Mutations in an antibody Fv against a Paracholeplasma DUF952 domain-containing protein

Target sequence: MIIVNMPMALIDEQPLGISLLENNPFIHASTPELFHRVLPKLIDKTDLAIILIDETKLDSVVKYEDKNNNQLFYPHIYGPINRAAIVSIHPFVVKDGQWIPPERIASDFEF

Starting Fv, with the heavy and light chains each numbered sequentially: VH: EVKLHQSGAELVNPGASVKISCKAPGYNFTFGSMEWVKQRPGHGLEWIGEILLRSRKTNYNEKFKDKATFTADTSSNTAYMQLSSLTSDDSAVYYCAKDVFQYWGQGTTVTVSS VL: DIELTQSPSSMYASLGERVTITCKASQDIDDDLNWFQQKPGKSPKTLIYHASKLMDGVPSRFSGSGSGQDYSLIISSLEFEDMGIYYCLQWYNINSTFGGGTKLELK

The two are predicted to dock like this:
Amino acid sequence: MIIVNMPMALIDEQPLGISLLENNPFIHASTPELFHRVLPKLIDKTDLAIILIDETKLDSVVKYEDKNNNQLFYPHIYGPINRAAIVSIHPFVVKDGQWIPPERIASDFEF
Amino acid sequence: EVKLHQSGAELVNPGASVKISCKAPGYNFTFGSMEWVKQRPGHGLEWIGEILLRSRKTNYNEKFKDKATFTADTSSNTAYMQLSSLTSDDSAVYYCAKDVFQYWGQGTTVTVSS
Amino acid sequence: DIELTQSPSSMYASLGERVTITCKASQDIDDDLNWFQQKPGKSPKTLIYHASKLMDGVPSRFSGSGSGQDYSLIISSLEFEDMGIYYCLQWYNINSTFGGGTKLELK
């Protein structure tokens, strides 16, 4: 499972993520293991969505890359996100400086 | 507002092991990481490593990879660091921190008897 | 490893004075830097995360600035309770590193 954040305004795109690909050859994603590193960069943003993706169902190629040469390998989705790969879509909600995970995401992170 | 509670001070013999606990709030415990830090008297802060609490994946500072071992118990919302083969150089205050060093524990003093 | 160089290593300042502490990284760390305060006999407390974001409950006289390799912690008007040691830390790569610390003492 991998995690994509994007503006809530983009979640109805067909195909999903096409606007993000206008300025970048891939859509940025994270893993549950690395998402805690992304959260501090998202806290002050508004109107974000969090999208859970089953990468085994993606039509687009996923590459795990260390673009910043910092030994952190993030999944990059080289193409749009097909709807069959989407597990769920949630608003990104922050309260008192802390992200409030949706019930499904909280359950997935407690294995 | 997040409070991390560490286990109490330890007085131990050279060559022994010690296990320090760090208890966090229950909600979202497995979301993120637990980091561990060493501070010797008169010295600065030194990163020991982290554990990713969902996957249990560990990342150690190379200096400590044969010294420290990280574990976690999600049923008790507690992370652990075990220090092995203790010497006088291991006498220090040890801290846990959570979620990329946003919150800190109160510290656990380990004293290795001479 | 990414080296962080704090300046100064120690300083004296008067109440109400503006204090600036710097942290220089050996490479671009993309704002992945936190500032901590450690008062005598206490654990560290996070003041600033991600270069400039003030932690909840931290007085507004504290601020963080900078980008790339050069970062600063600023205390706009020093208070008695601000005495202690200040540390920076980078979390840009897998191996986090601390700066050497800056001891802040009252005149």

All structures and binding outcomes here were computed, and none was tested by experiment.

1. Given light N93H, predicted binding rose. Asn93 in CDR-L3 had rested against target Asn70, whereas histidine reached Gln71 as well, probably because its ring covered more of that loop. Heavy Ser33 also gained a hydrogen bond to target His36. This variant became the reference, the design on which further mutations were made.

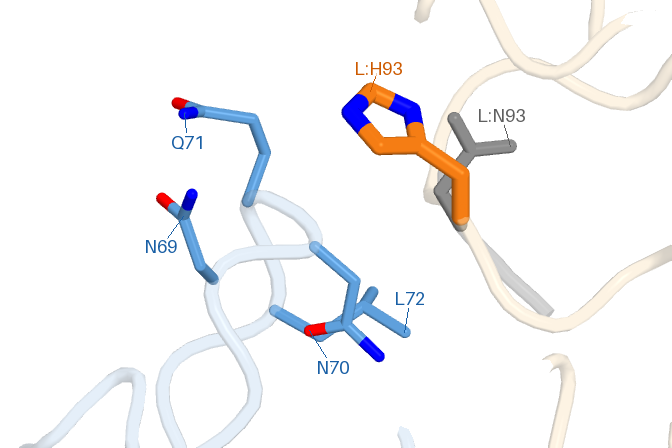
Light N93H beside target Asn70 and Gln71, with the old side chain gray, the new one orange and target residues blue. The close-ups each come from a single predicted structure, whose polar contacts are dashed; the text follows the consensus of the predictions, so the two can differ.

2. When heavy S33N was put into the binder, predicted affinity fell. Ser33 in CDR-H1 had both touched and hydrogen-bonded to target His36. Asparagine kept the contact but lost the bond, and heavy Phe31 slipped off target Phe35. The small hydroxyl seemed to fit better than an amide.

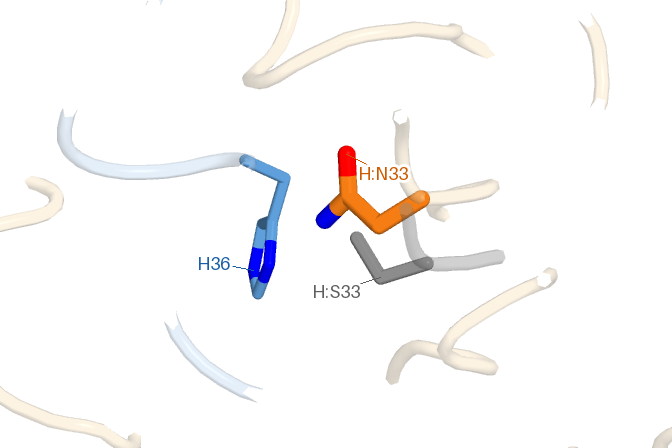
Heavy S33N beside target His36.

3. With heavy Y27V/D99N introduced, the modelled complex was tighter. In CDR-H1, Tyr27 had only grazed target Ile100, and valine only grazed Glu110. In CDR-H3, Asp99 had made no steady contact, while neutral asparagine brushed target His36. Heavy Phe31 also gained packing on His36. These small changes did not show which mutation helped, and both entered the reference.

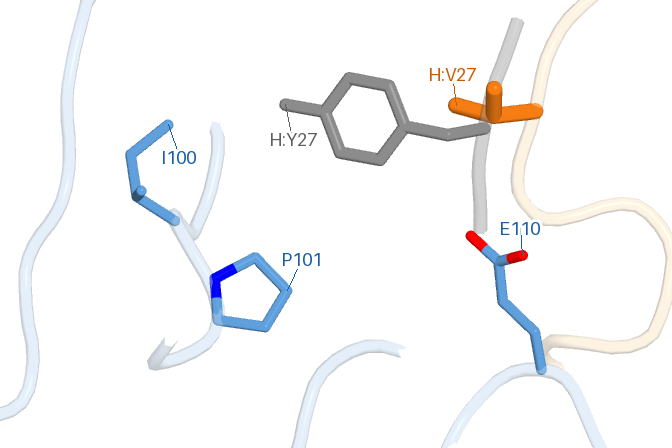
Heavy Y27V with target Ile100, Pro101 and Glu110.

4. Given heavy F31E and light Y92L, predicted binding dropped sharply, and no reliable pose emerged. Phe31 in CDR-H1 had nestled among target Phe35, His36, Leu39, Trp99 and Phe109, while Tyr92 in CDR-L3 had lain against Asn68 and Asn70. Placing a carboxylate in a largely hydrophobic patch was a likely cause, although the two mutations were not separated.

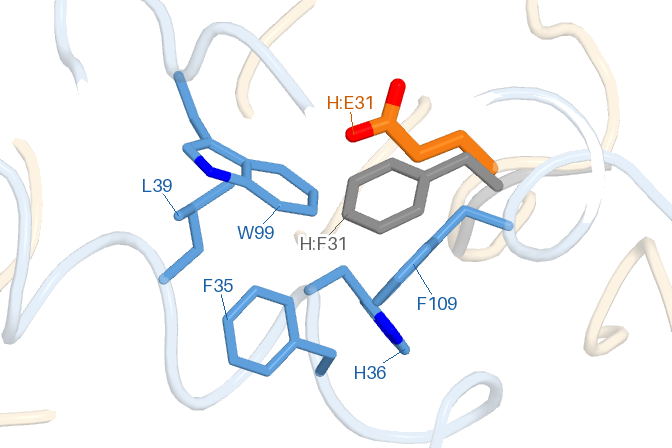
Heavy F31E, laid onto the earlier design's pose, among target Phe35, His36, Leu39, Trp99 and Phe109.

5. Putting heavy V100S and light H93Y/I94S into the binder lowered predicted affinity greatly and left the pose uncertain. Val100 in CDR-H3 had only skimmed target His36 and Arg37. In CDR-L3, His93 had touched Asn70 and Gln71, and Ile94 had packed against Gln71 and Leu72, with a main-chain hydrogen bond to Asn70. Serine may have offered Leu72 too little nonpolar surface, but any of the mutations could have contributed.

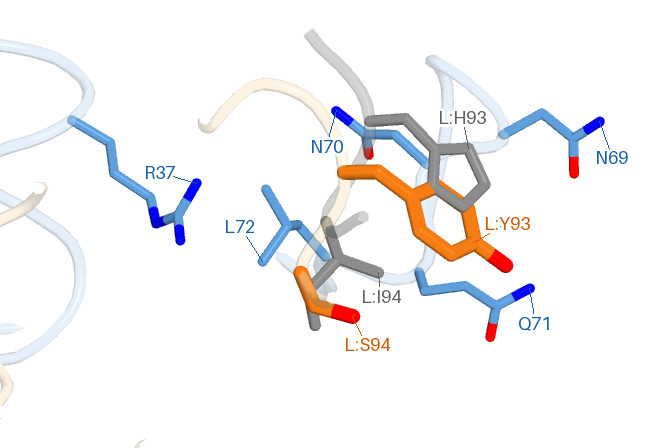
Light H93Y/I94S near target Arg37, Asn70, Gln71 and Leu72.

6. When heavy S33Q/Q102F was introduced, the modelled complex was weaker. Glutamine at 33 preserved both the packing and the hydrogen bond with target His36. In CDR-H3, phenylalanine packed against target Pro40, which Gln102 had scarcely reached. The contacts did not explain the decline, though a second unfavorable variant with a larger residue at 33 suggested limited room there.

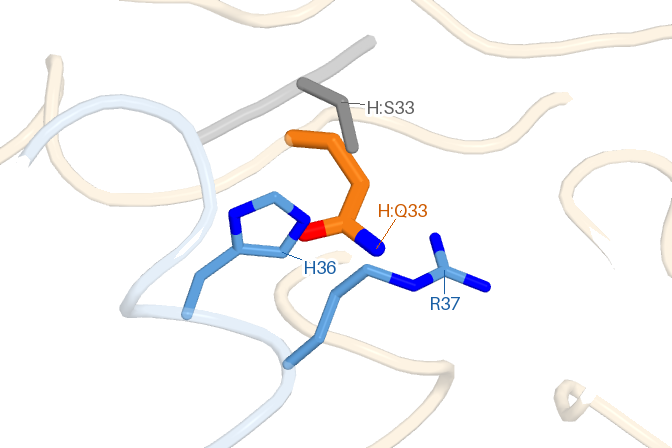
Heavy S33Q beside target His36 and Arg37.

7. Predicted binding dropped with heavy V27Y and light D32W/I94Q. Tyr27 made no steady contact, where valine had brushed target Glu110. Tryptophan in CDR-L1 spread over target Arg37, Pro40 and Lys41 but gave up the salt bridge between Asp32 and Lys41. Gln94 kept the contacts of isoleucine. The lost charge pair or the more polar residue beside target Leu72 may have outweighed the added packing.

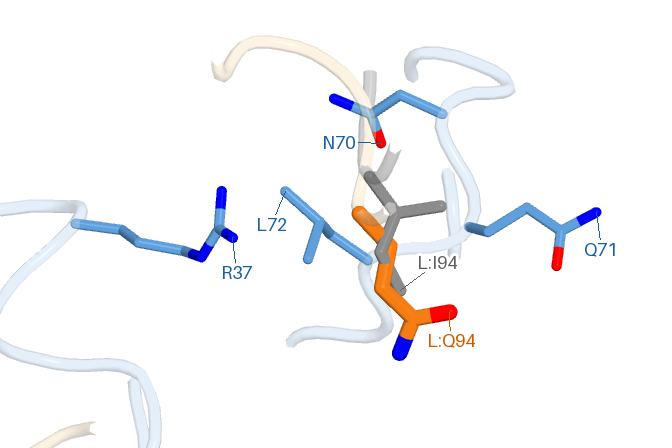
Light I94Q with target Arg37, Asn70, Gln71 and Leu72.

8. With heavy T30Y in the binder, predicted affinity fell steeply. Thr30 in CDR-H1 had touched target Glu110 and hydrogen-bonded to its backbone. Tyrosine lay against Ala106 instead, the pose shifted, and neighboring heavy Phe31 lost target Phe35, His36 and Leu39. The ring was probably too bulky for the original arrangement.

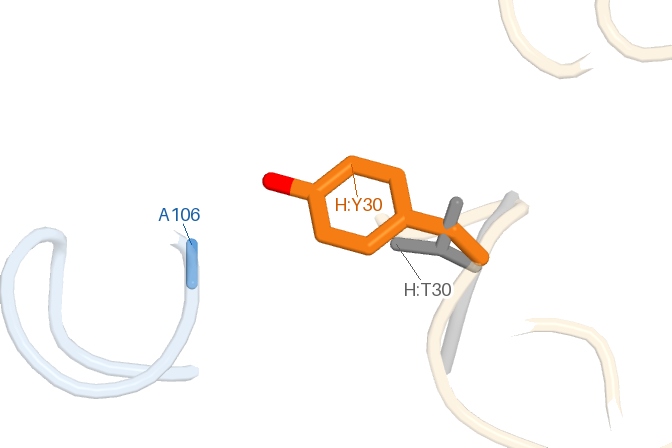
Heavy T30Y near target Ala106, with the old binder laid onto the new pose.

9. When heavy V27Y was introduced alone, the modelled complex was tighter. Valine had hardly reached target Glu110, whereas tyrosine packed on Pro101, a good partner for an aromatic ring. Heavy Phe31 exchanged target Phe109 for Phe111. This variant became the reference. Because it reversed Y27V, it pointed to D99N as the helpful mutation in variant 3, and to the light-chain mutations as the liability in variant 7.

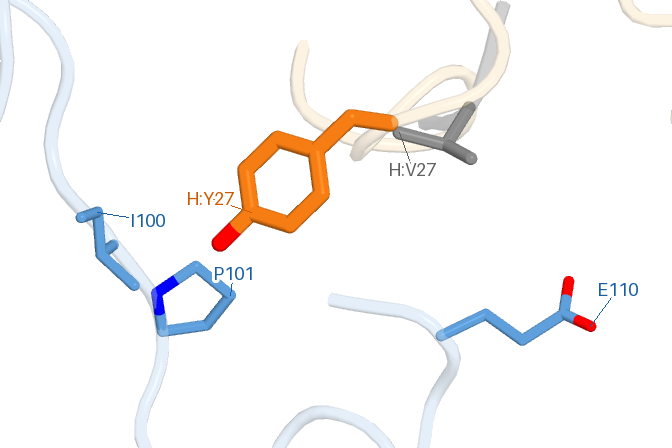
Heavy V27Y with target Ile100, Pro101 and Glu110.

10. Given light H50W/Y92S, predicted binding stayed about level. Tryptophan in CDR-L2 leaned on target Lys41 as histidine had. Ser92 gave up the tyrosine's packing on target Asn68 and Asn70, but kept the main-chain hydrogen bond to Asn70 and added another bond to that residue. A polar contact may have compensated for the missing ring. The reference was unchanged.

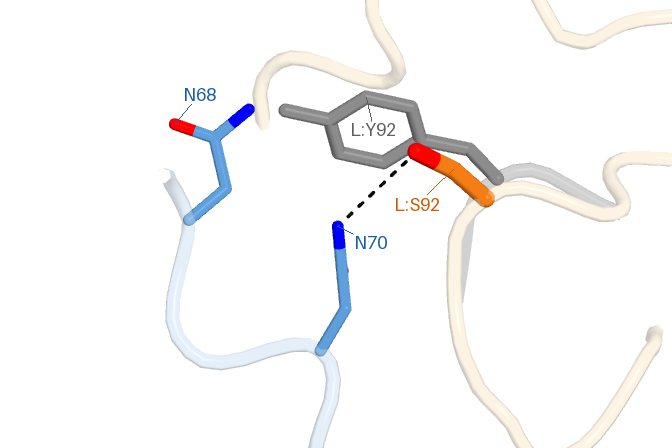
Light Y92S beside target Asn68 and Asn70.

11. Putting heavy N28G/T30A and light M55K into the binder raised predicted affinity. In CDR-H1, Gly28 kept only a trace of the asparagine's contact with target Phe111, and Ala30 packed on Glu110 in place of the threonine's hydrogen bond to its backbone. Lys55 in CDR-L2 brushed target Gln98, where methionine had made no steady contact. Heavy Phe31 regained target Phe109, and heavy Arg54 engaged Glu110 and the backbone of Asp108. Smaller side chains may have let CDR-H1 settle closer, although no mutation was isolated. All three entered the reference.

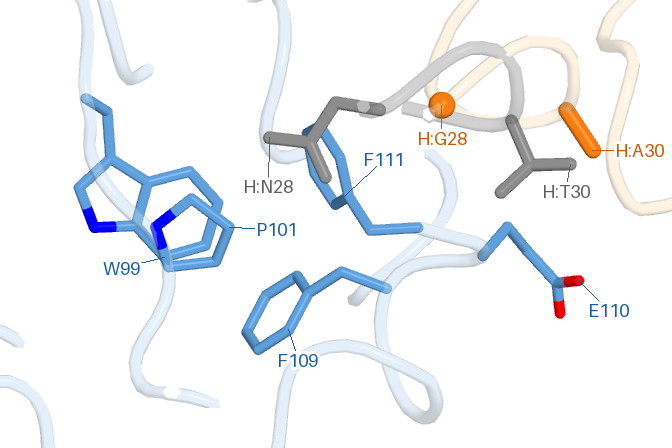
Heavy N28G/T30A near target Trp99, Pro101, Phe109, Glu110 and Phe111.

12. When heavy E50K and light I94L were introduced, the modelled complex was much weaker and had no dependable pose. Glu50 in CDR-H2 had only lightly touched target Arg37, but lysine would have brought a like charge near it. Leucine changed the branching of the side chain that had rested on target Gln71 and Leu72. Either repulsion or altered shape could have been responsible.

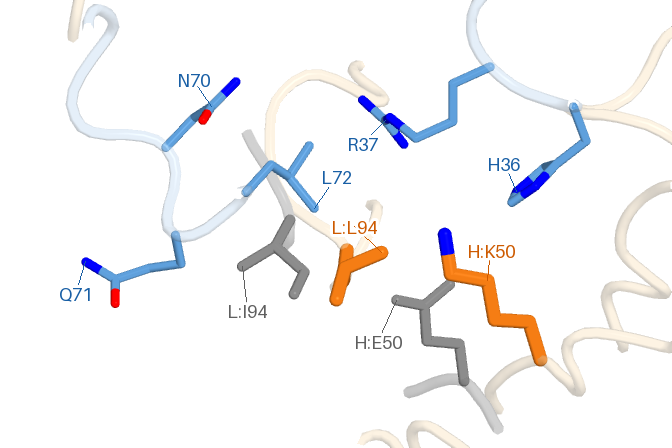
Heavy E50K and light I94L near target His36, Arg37, Asn70, Gln71 and Leu72.

13. Predicted binding dropped given heavy A30T and light D32E/Y92F. Thr30 traded the alanine's packing on target Glu110 for a hydrogen bond to its backbone. Glu32 kept the salt bridge to target Lys41, and Phe92 kept the tyrosine's contacts with Asn68 and Asn70. Light Trp91 lost its packing on Lys41, perhaps because the longer acid repositioned the lysine, but the cause remained unclear.

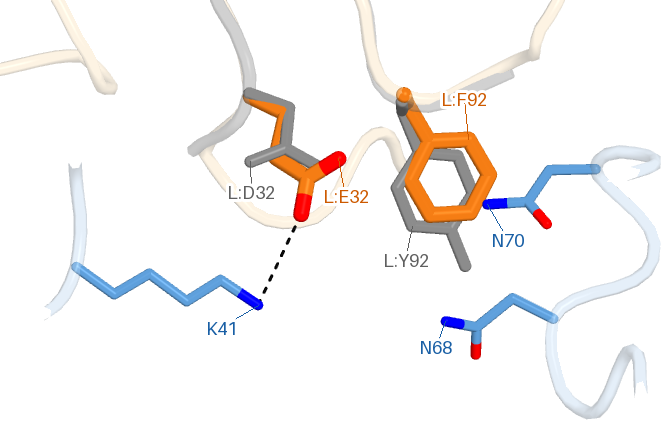
Light D32E/Y92F with target Lys41, Asn68 and Asn70.

14. When heavy S33M was put into the binder, predicted affinity fell sharply. Methionine lost both the hydrogen bond and the packing that serine had made with target His36, and merely grazed Glu33 and Arg37. Heavy Phe31 also lost target Leu39. Together with the asparagine and glutamine variants, this suggested a site suited to a very small polar side chain.

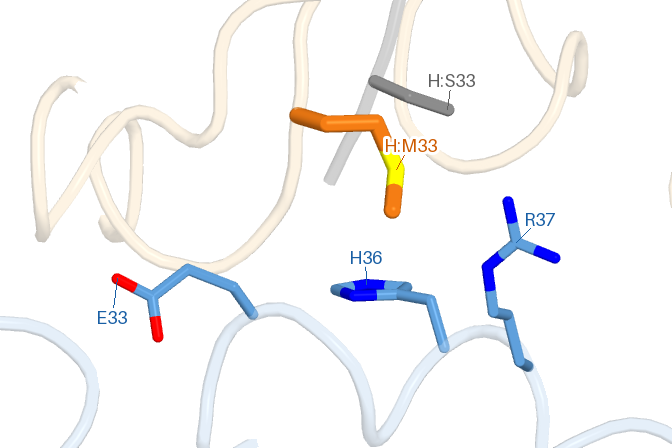
Heavy S33M near target Glu33, His36 and Arg37.

15. With light I94V introduced, the modelled complex was far weaker. Valine retained the main-chain hydrogen bond to target Asn70 and the packing on Gln71 and Leu72, so local contacts did not explain the loss. Across the interface, heavy Tyr27, Ala30 and Phe31 lost target Phe111, Glu110 and His36, respectively. The extra carbon of isoleucine may have helped to seat the whole Fv.

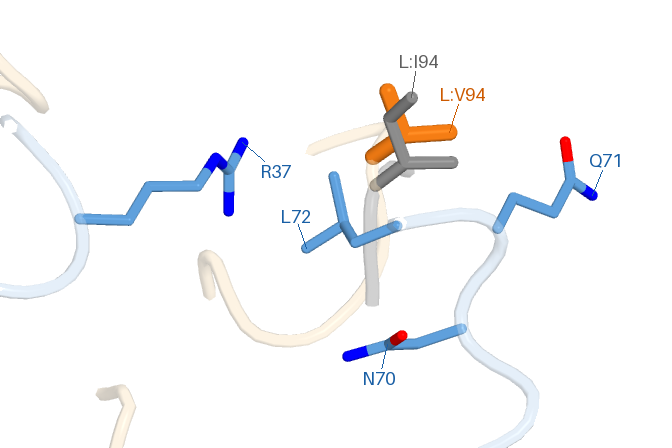
Light I94V with target Arg37, Asn70, Gln71 and Leu72.

16. Given heavy E50D and light K53F/I94N, predicted binding dropped steeply. The shorter Asp50 lost the glutamate's slight contact with target Arg37. Lys53 in CDR-L2 had formed a salt bridge with target Asp44 and a hydrogen bond to the backbone of Pro40, and phenylalanine could make neither. Asn94 kept the contacts of isoleucine, but the pose shifted and CDR-H1 lost contacts. The missing lysine and isoleucine were both plausible causes.

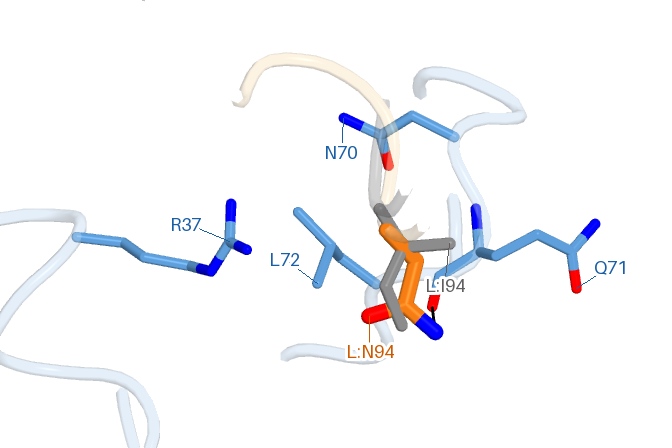
Light I94N with target Arg37, Asn70, Gln71 and Leu72.

17. Putting heavy F31V and light Y92L into the binder greatly lowered predicted affinity. Val31 touched only target Trp99 and Pro101, abandoning Phe35, His36, Leu39, Phe109 and Phe111. Leu92 still touched target Asn70 but lost Asn68 and the main-chain hydrogen bond. The pose shifted, and heavy Ser33 lost its bond to target His36. Valine was probably too small for the hydrophobic patch, although Y92L accompanied both mutations of Phe31 and may have shared responsibility.

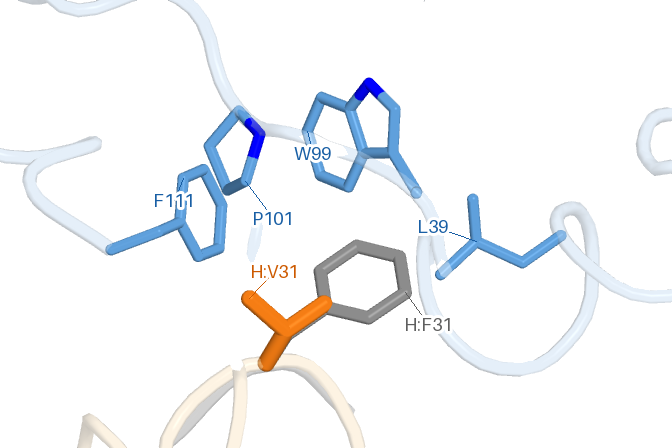
Heavy F31V near target Leu39, Trp99, Pro101 and Phe111, with the old binder laid onto the new pose.

18. When light K53D was introduced, the modelled complex was much weaker. The salt bridge to target Asp44 and the hydrogen bond to the Pro40 backbone disappeared, leaving two carboxylates close together. Heavy Tyr27 and Phe31 also lost target Phe111. This single mutation supported the inference that the site needed a positive hydrogen-bond donor.

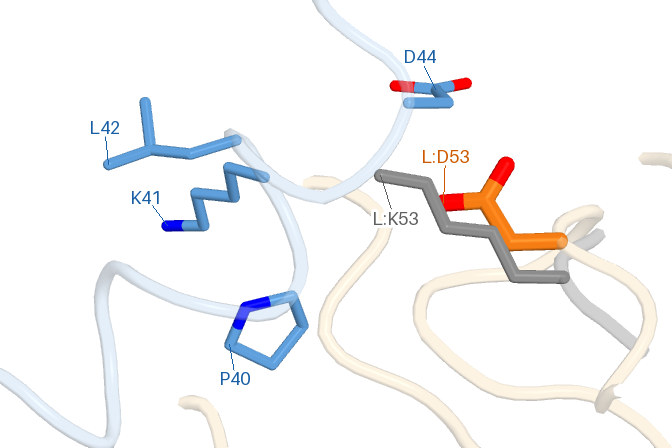
Light K53D near target Pro40, Lys41, Leu42 and Asp44.

Variant 11 was the best design overall, carrying heavy N28G/T30A/D99N and light M55K/N93H. Its interface was modelled with confidence, and its predicted binding was far better than that of the starting Fv.

Final sequence: VH: EVKLHQSGAELVNPGASVKISCKAPGYGFAFGSMEWVKQRPGHGLEWIGEILLRSRKTNYNEKFKDKATFTADTSSNTAYMQLSSLTSDDSAVYYCAKNVFQYWGQGTTVTVSS VL: DIELTQSPSSMYASLGERVTITCKASQDIDDDLNWFQQKPGKSPKTLIYHASKLKDGVPSRFSGSGSGQDYSLIISSLEFEDMGIYYCLQWYHINSTFGGGTKLELK

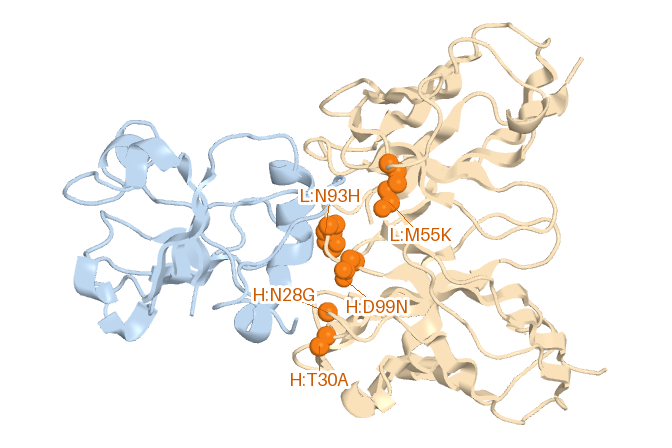
The whole final complex, with the target pale blue, the binder pale orange and side chains that differ from the start as orange spheres.

On the heavy chain, the predictions favored an aromatic Phe31 in the patch formed by target Phe35, Leu39, Trp99, Phe109 and Phe111. They favored small residues on either side of it, with Ala30 against target Glu110 and Ser33 hydrogen-bonded to His36. Tyrosine was preferred to valine at 27, and neutral Asn99 to aspartate near target His36. Arg54 supplied a salt bridge to target Glu110, though it was never varied.

On the light chain, they favored Lys53 opposite target Asp44 and, less directly, Asp32 opposite Lys41, with the unvaried Trp91 covering Arg37, Pro40 and Lys41. Along the target loop from Asn68 to Leu72, they favored histidine at light 93 and isoleucine at light 94, where even valine was costly. Light 50 and 92 tolerated a joint change to tryptophan and serine.

The predictions argued most clearly against bulk at heavy 30 or 33, a negative charge at light 53 and shortening light Ile94. Variants with several mutations also cautioned against replacing heavy Phe31 or placing a positive charge at heavy 50, near target Arg37.